# Antibody substitutions against a helix-turn-helix regulator

The target is a helix-turn-helix transcriptional regulator from Lactobacillaceae.

Target sequence: MKRLRELRLENAETQLDLSVELDFDAQEISRYERGVVSPSLKRLIMIADYFDVSIDYLVGRSDER

Starting antibody Fv, with heavy (HC) and light (LC) chains each numbered sequentially: VH: EVQLVESGGGLVKPGGSLRLSCAASGYTSGAYNIHWVRQAPGKGLEWIGYINTQEGITHYNEKFKTRFTISVDKAKNSAYLQMNSLRAEDTAVYYCTRTDADSPNLEYWGQGTLVTVSS VL: DIQMTQSPSSLSASVGDRVTITCRASEDINEDLAWYQQKPGKVPKLLIYDASTLQTGVPSRFSGTGSGTDYTLTISSLQPEDVATYFCQQLISLEMTFGQGTKLEIK

Predicted structure:
Amino acid sequence: MKRLRELRLENAETQLDLSVELDFDAQEISRYERGVVSPSLKRLIMIADYFDVSIDYLVGRSDER
Amino acid sequence: EVQLVESGGGLVKPGGSLRLSCAASGYTSGAYNIHWVRQAPGKGLEWIGYINTQEGITHYNEKFKTRFTISVDKAKNSAYLQMNSLRAEDTAVYYCTRTDADSPNLEYWGQGTLVTVSS
Amino acid sequence: DIQMTQSPSSLSASVGDRVTITCRASEDINEDLAWYQQKPGKVPKLLIYDASTLQTGVPSRFSGTGSGTDYTLTISSLQPEDVATYFCQQLISLEMTFGQGTKLEIK
């Protein structure tokens, strides 16, 4: 998820910071950004809500946040 | 190349205080976290906490939260560990370590600084 | 706290031997596990993360496997420069915990 890294860096957050803020496993954001694992729908909703963006923007289906 | 250098270790009596420093170099841009990890002689590693060096937000192991404080001075590219009410069981080599923006792993380690708490 | 227990505590092996070190977590850590090497008089160095992914620059003779609570570090052909203490670490939560270490020596 390329948009995940962009949104995270806009907030000056490390991958570890974001995992901690979302109460995820420490490696979870790293796995998503490396493409090793795709997030579940529940995880996508939590991430999109955290950044206040649409799921479509987050996954790259739209350019509108 | 990222380099971390700890300093400030030494001999201190029980109940005393000590401030450790972690000087970072080789950093170019972006947020990163500095962690403190300790290793008692002949023992394993124990995580103390970390600080996000851009925002200054800290996270602690509950065991240390009341006695230890982590801080950063961005102008000096340095992080600090303030240790208060020291006990004999706090005797250890103290390492600073760094996680970069794009990795949650403890990739970069300083050489460590020895703290000895003894009467 | 999630406790990490390594075995053996120490071992001696010959150059060329296959060496296996194990790490057991007190609960399922979902492969969120790292291995570190600490050579005598040196600082810890990250070898493996996500249980099985080699860190850049780590020789291919090192490998990691495991799932759930049981994890293994393997050195396929021991070299003299592999003399070190090896630590596992769980990363499933921020309250990171490490194993007590395994000291590896050459016979």

All structures and binding effects described here are predicted by computation, not measured.

## HC A101R

HC A101, in CDR-H3, uses its backbone to hydrogen bond with target R8 and Q15. Replacing it with arginine is computed to be strongly unfavorable. The backbone bonds survive and the side chain reaches target L9 and T14, but its positive charge lies near target R5. Repulsion and crowding are likely causes, and CDR-H2 also loses hydrogen bonds to target A12 and D17.

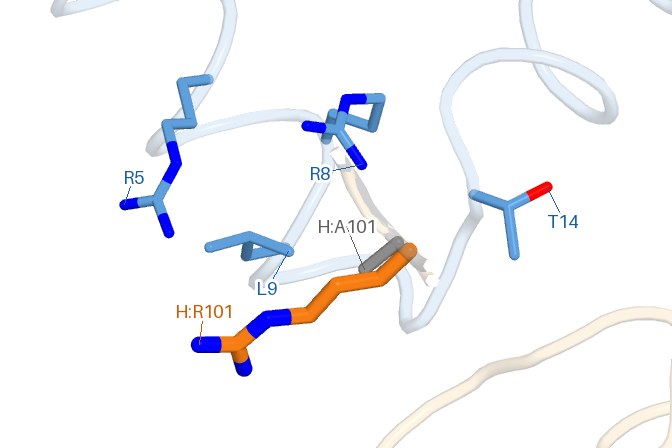
HC A101R near target R5, R8, L9 and T14, with the old side chain gray, the new one orange and target residues blue. Here and below, any dashes link polar atoms that lie close in one sampled model; the text goes by what most predictions agree on, which may be fewer bonds.

## HC H35Y

HC H35, in CDR-H1, only grazes target L16. Tyrosine here is computed to be highly unfavorable. It rests against L16, but HC Y50 loses its hydrogen bond to target D17, and HC N52 its bond to the target A12 backbone. The larger ring may displace these neighbors.

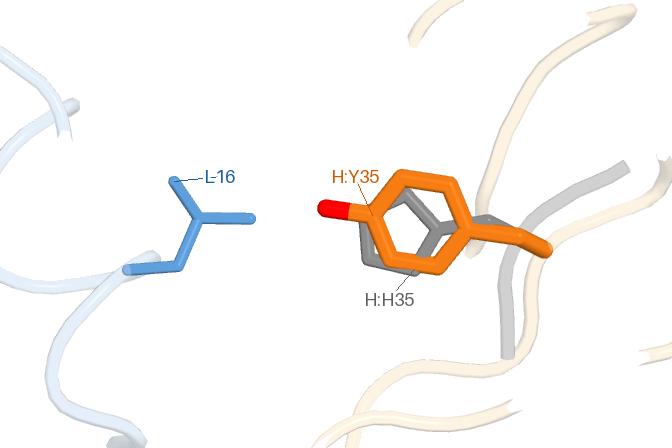
HC H35Y beside target L16.

## HC N105L

HC N105, in CDR-H3, hydrogen bonds to target Q27. The leucine substitution is computed to be about neutral and is not kept. Leucine cannot make that bond, but LC D50 forms one with Q27, which may compensate.

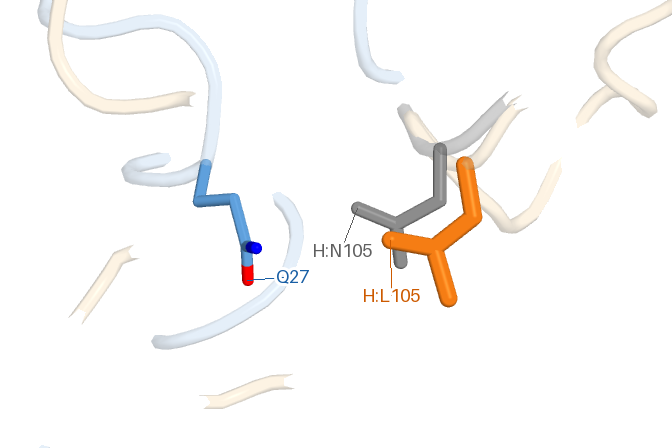
HC N105L beside target Q27.

## LC L94P

LC L94, in CDR-L3, lies against target V20. With proline, predicted binding is essentially unchanged, so leucine stays. Proline also contacts V20, suggesting that either nonpolar side chain can cover this spot.

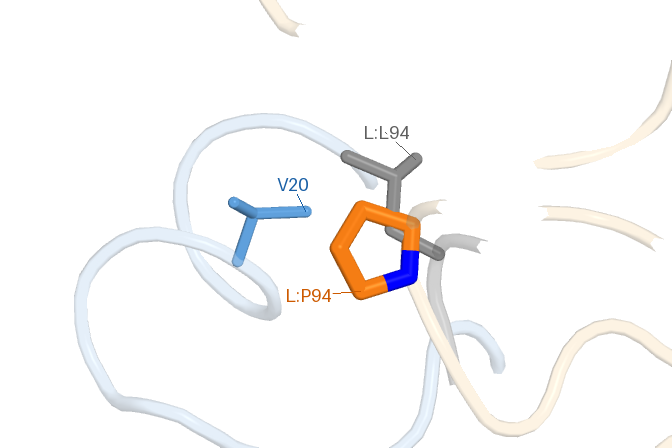
LC L94P beside target V20.

## HC Y32D + HC D102N

HC Y32, in CDR-H1, brushes target T14. HC D102, in CDR-H3, forms salt bridges with target R5 and R8 and a backbone hydrogen bond to Q15, although it sits near the like-charged E33. Together the substitutions are computed to be unfavorable. HC D32 remains peripheral, while HC N102 still touches both arginines but cannot pair charges with them. That loss is a plausible cause, though the two effects are not separated.

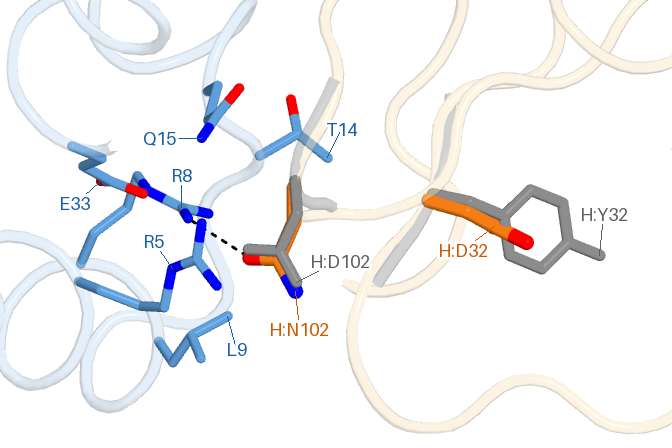
HC D102N and HC Y32D with target R5, R8, L9, T14, Q15 and E33.

## HC H35L + LC D50Q

HC H35 has only its marginal contact with target L16, whereas LC D50, in CDR-L2, forms salt bridges with target R31 and R34. This pair is computed to be strongly unfavorable. HC L35 has no stable target contact, and LC Q50 trades the salt bridges for a hydrogen bond to target Q27. Either change could be responsible. As with HC H35Y, the bond from HC Y50 to target D17 disappears, hinting that the histidine supports its neighbor.

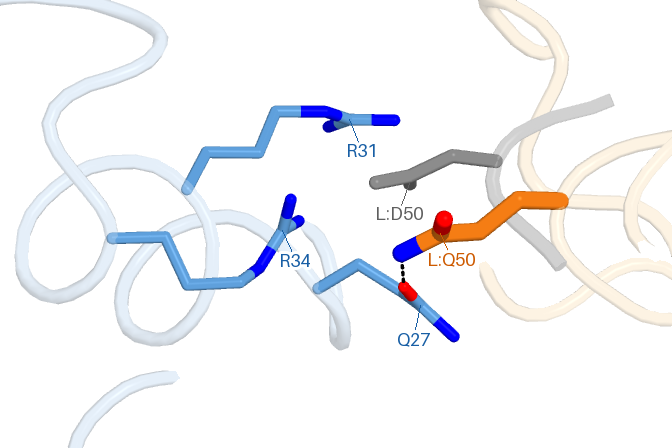
LC D50Q with target Q27, R31 and R34.

## HC N33L

HC N33, in CDR-H1, sits against target T14 and hydrogen bonds to both T14 and D17. Leucine is computed to be very unfavorable. The complex cannot be modelled reliably, so its new contacts are unknown. A similarly sized side chain with no polar groups would probably leave those target residues without a partner.

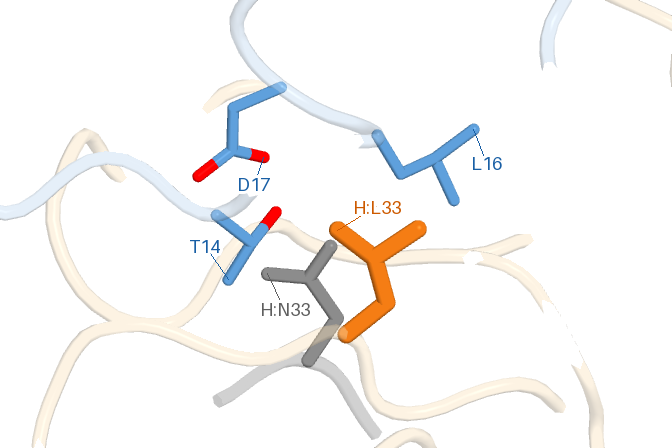
HC N33L, overlaid on the earlier design's pose, with target T14, L16 and D17.

## HC N33D + HC E55S

This design changes HC N33, the partner of target T14 and D17, along with HC E55, a CDR-H2 residue that skims target N11 and A12. The result is computed to be unfavorable. HC S55 makes no lasting contact. HC D33 keeps the bond to T14, but it now presents a negative charge to D17 in place of a hydrogen bond donor, which probably causes repulsion.

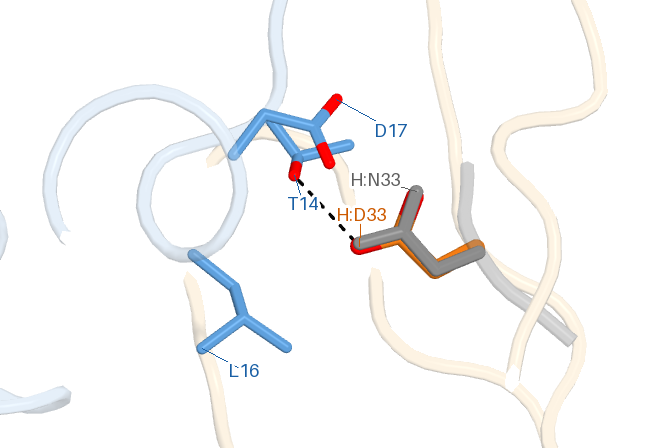
HC N33D with target T14, L16 and D17.

## HC D102W

HC D102 again starts from its salt bridges with target R5 and R8. Tryptophan in its place is computed to be strongly unfavorable. The ring leans on R5, but the salt bridges and the backbone bond to target Q15 are gone. Aromatic contact appears to be a poor replacement for charge pairing here.

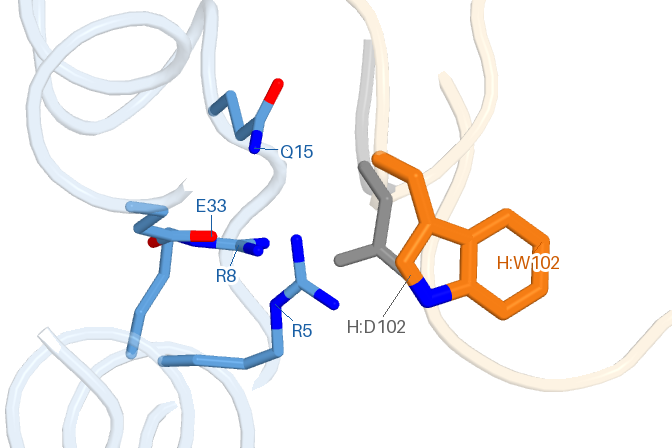
HC D102W with target R5, R8, Q15 and E33.

## HC E55S

HC E55, with its faint contacts to target N11 and A12, now changes alone. Serine is computed to be roughly neutral and is not adopted. It makes no persistent contact, so the glutamate apparently contributes little overall. This also points to HC N33D as the costly half of the earlier pair.

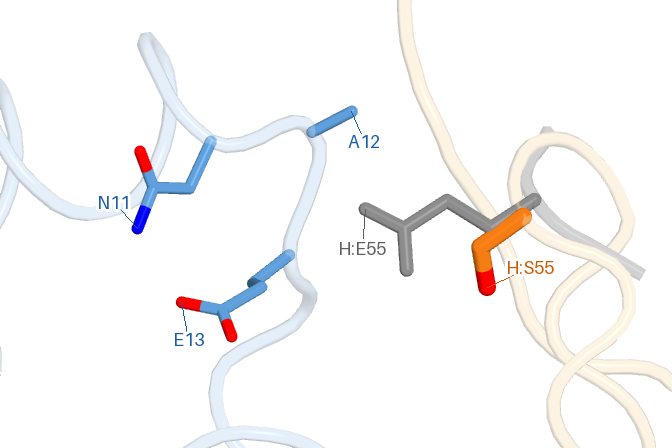
HC E55S with target N11, A12 and E13.

## HC D102E + LC D50E

HC D102 pairs with target R5 and R8, and LC D50 with target R31 and R34. Lengthening both to glutamate is computed to be unfavorable. The salt bridges all remain, yet backbone hydrogen bonds are lost between HC position 102 and target Q15, and between LC L91 and target A26. Correct charge may not suffice when extra length shifts the fit, though neither substitution can be blamed individually.

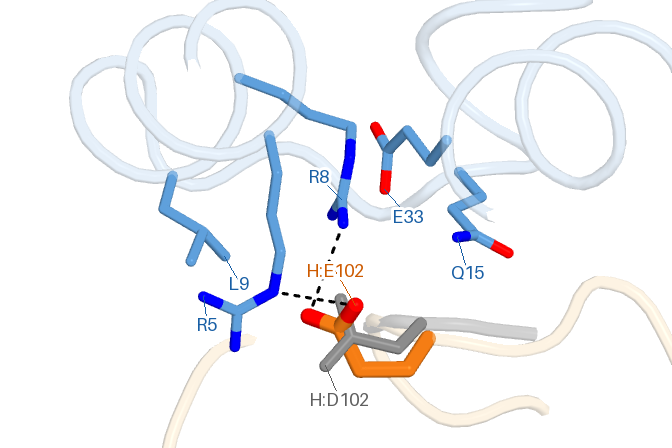
HC D102E with target R5, R8, L9, Q15 and E33.

## HC T99F

HC T99, at the base of CDR-H3, makes slight contact with target L16. For phenylalanine, the effect is computed to be highly unfavorable. No dependable binding pose emerges, so contacts cannot explain the result. There may simply be no room for a ring.

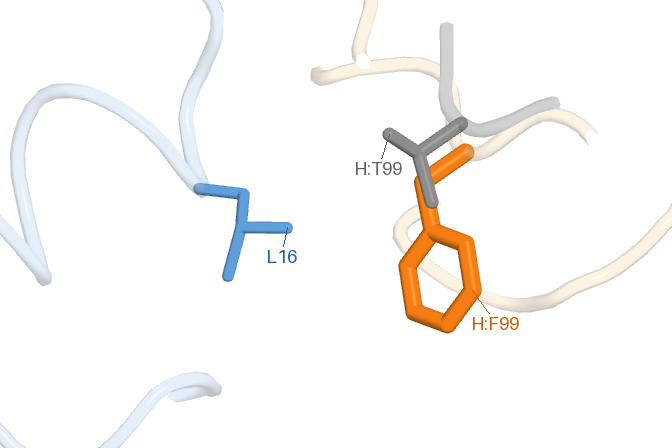
HC T99F, overlaid on the earlier design's pose, with target L16.

## HC E55R

HC E55 lies at the fringe of target N11 and A12. Reversing its charge with arginine is computed to be favorable, making this the best design so far. HC R55 forms a salt bridge with target E13, hydrogen bonds to the N11 backbone and rests on A12. HC A31 and I57 also gain contact with E13.

These gains seem to outweigh the loss of CDR-H3 contacts with target Q15 and L16. Since serine made no difference, the benefit probably comes from what arginine adds, more than from removing the acid.

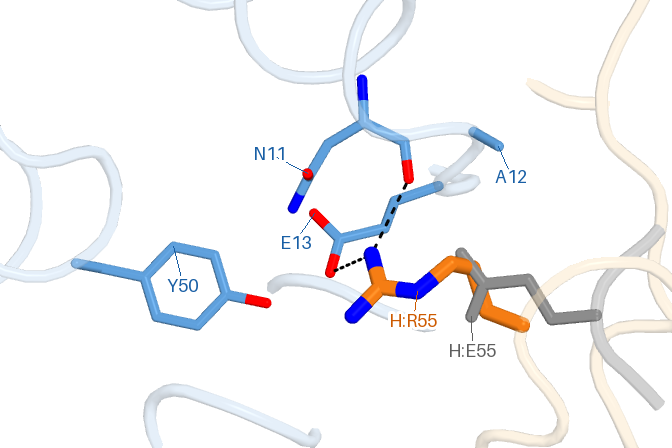
HC E55R with target N11, A12, E13 and Y50.

## HC Y32W + LC L91F

In the design carrying HC R55, HC Y32 grazes target T14, and LC L91, in CDR-L3, only brushes target A26 and Q27. Enlarging both is computed to be about neutral, and neither change is kept. HC W32 stays marginal and LC F91 meets Q27, while HC N33 loses its bond to target D17. The gain and loss may cancel.

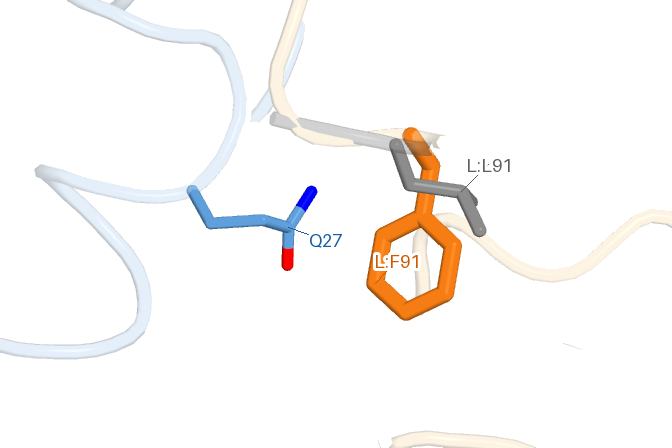
LC L91F beside target Q27.

## LC L91T

LC L91, still in weak contact with target A26 and Q27, becomes threonine. This substitution is computed to be favorable and joins HC E55R in the best design so far. LC T91 hydrogen bonds to Q27. A small polar side chain likely suits the glutamine's amide better than leucine or phenylalanine, whose side chains offer only nonpolar contact.

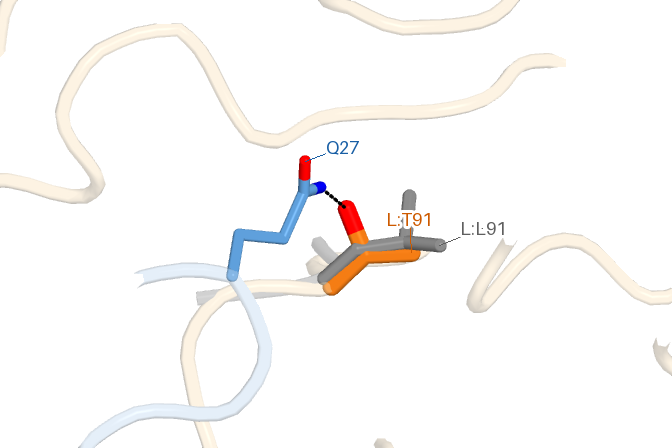
LC L91T beside target Q27.

## HC T99N + HC P104V

In the best design so far, HC T99 has no consistent target contact, and HC P104, also in CDR-H3, touches target Q27. The double substitution is computed to be favorable, and both changes are carried forward. HC V104 contacts Q27 and recovers the contact with target L16 that was lost when HC R55 arrived. HC N99 lightly meets target T14 and L16, and LC D50 gains a hydrogen bond to Q27. Better nonpolar packing around L16 may help, but neither substitution is tested alone.

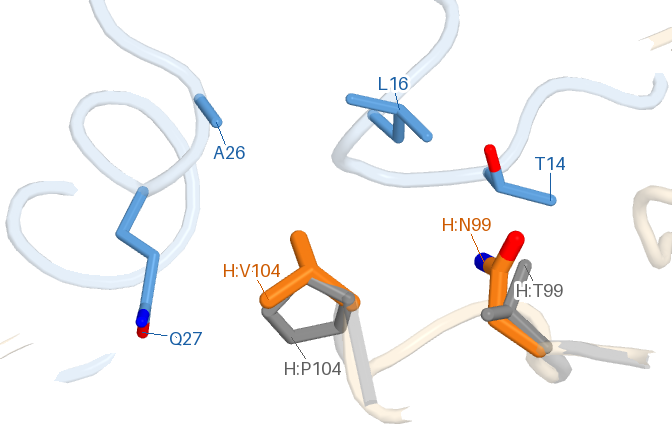
HC P104V and HC T99N with target T14, L16, A26 and Q27.

## HC A31I

HC A31, in CDR-H1, sits against target A12 and E13. Isoleucine is computed to be essentially neutral, so alanine remains. The larger side chain also reaches target L9 and T14, and the contacts do not explain why this brings no predicted gain.

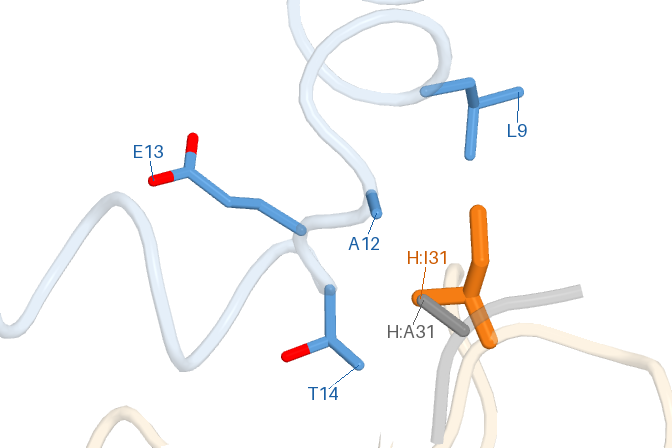
HC A31I with target L9, A12, E13 and T14.

## HC Y50L + HC R55Y

HC Y50, in CDR-H2, covers target L16 and V20 and hydrogen bonds to D17. HC R55 engages target N11, A12 and E13. Changing both is computed to be unfavorable, and the design is dropped. HC L50 retains only the L16 contact. HC Y55 keeps the bond to the N11 backbone and touches E13, but forms no salt bridge. HC N52 and I57 also lose contacts, although HC N33 regains its bond to D17. Both substitutions remove a partner for a target acid, so either could contribute.

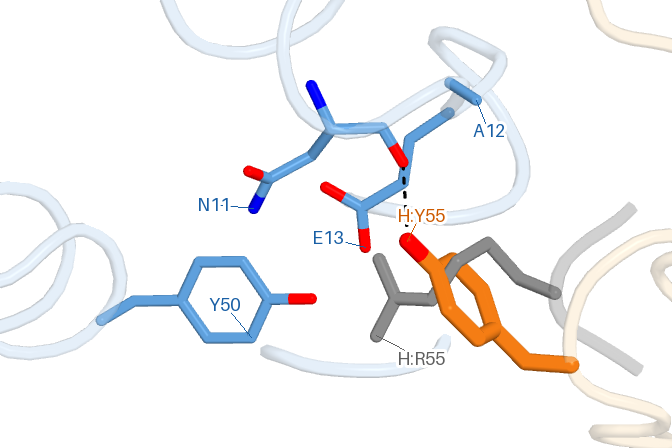
HC R55Y with target N11, A12, E13 and Y50.

## What this target wants from a binder

The best design overall carries HC E55R + HC T99N + HC P104V + LC L91T. Its interface is modelled with confidence, and it is computed to be far more favorable than the start.

Final sequences: VH: EVQLVESGGGLVKPGGSLRLSCAASGYTSGAYNIHWVRQAPGKGLEWIGYINTQRGITHYNEKFKTRFTISVDKAKNSAYLQMNSLRAEDTAVYYCTRNDADSVNLEYWGQGTLVTVSS VL: DIQMTQSPSSLSASVGDRVTITCRASEDINEDLAWYQQKPGKVPKLLIYDASTLQTGVPSRFSGTGSGTDYTLTISSLQPEDVATYFCQQTISLEMTFGQGTKLEIK

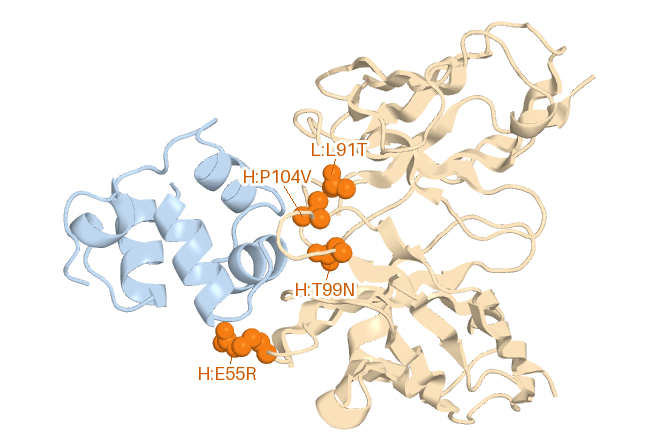
The whole final complex, with the target pale blue, the binder pale orange and side chains that differ from the start as orange spheres.

The predictions favor complementary charges at two sites: aspartate at HC 102 for target R5 and R8, and arginine at HC 55 for target E13. Between them, target T14 and D17 suit uncharged hydrogen bonding partners, supplied by HC N33, Y50 and N52. The backbone of the small HC A101 binds target R8 and Q15.

Around target Q27, the favored side chains are short and polar: LC T91, D32 and D50, with LC D32 also pairing with target R31. Target L16 and V20 take nonpolar or aromatic cover from HC V104, Y50 and H59 and from LC L94. HC V104 is supported only in combination with HC N99.

The predictions argue against bulky rings at HC 35, 99 and 102, arginine at HC 101, and leucine or an acid at HC 33. Lengthening HC D102 and LC D50 together is also disfavored. Extra contact alone, as with HC I31, brings no predicted benefit, whereas the single substitutions that help each give a target side chain a matching charge or hydrogen bond.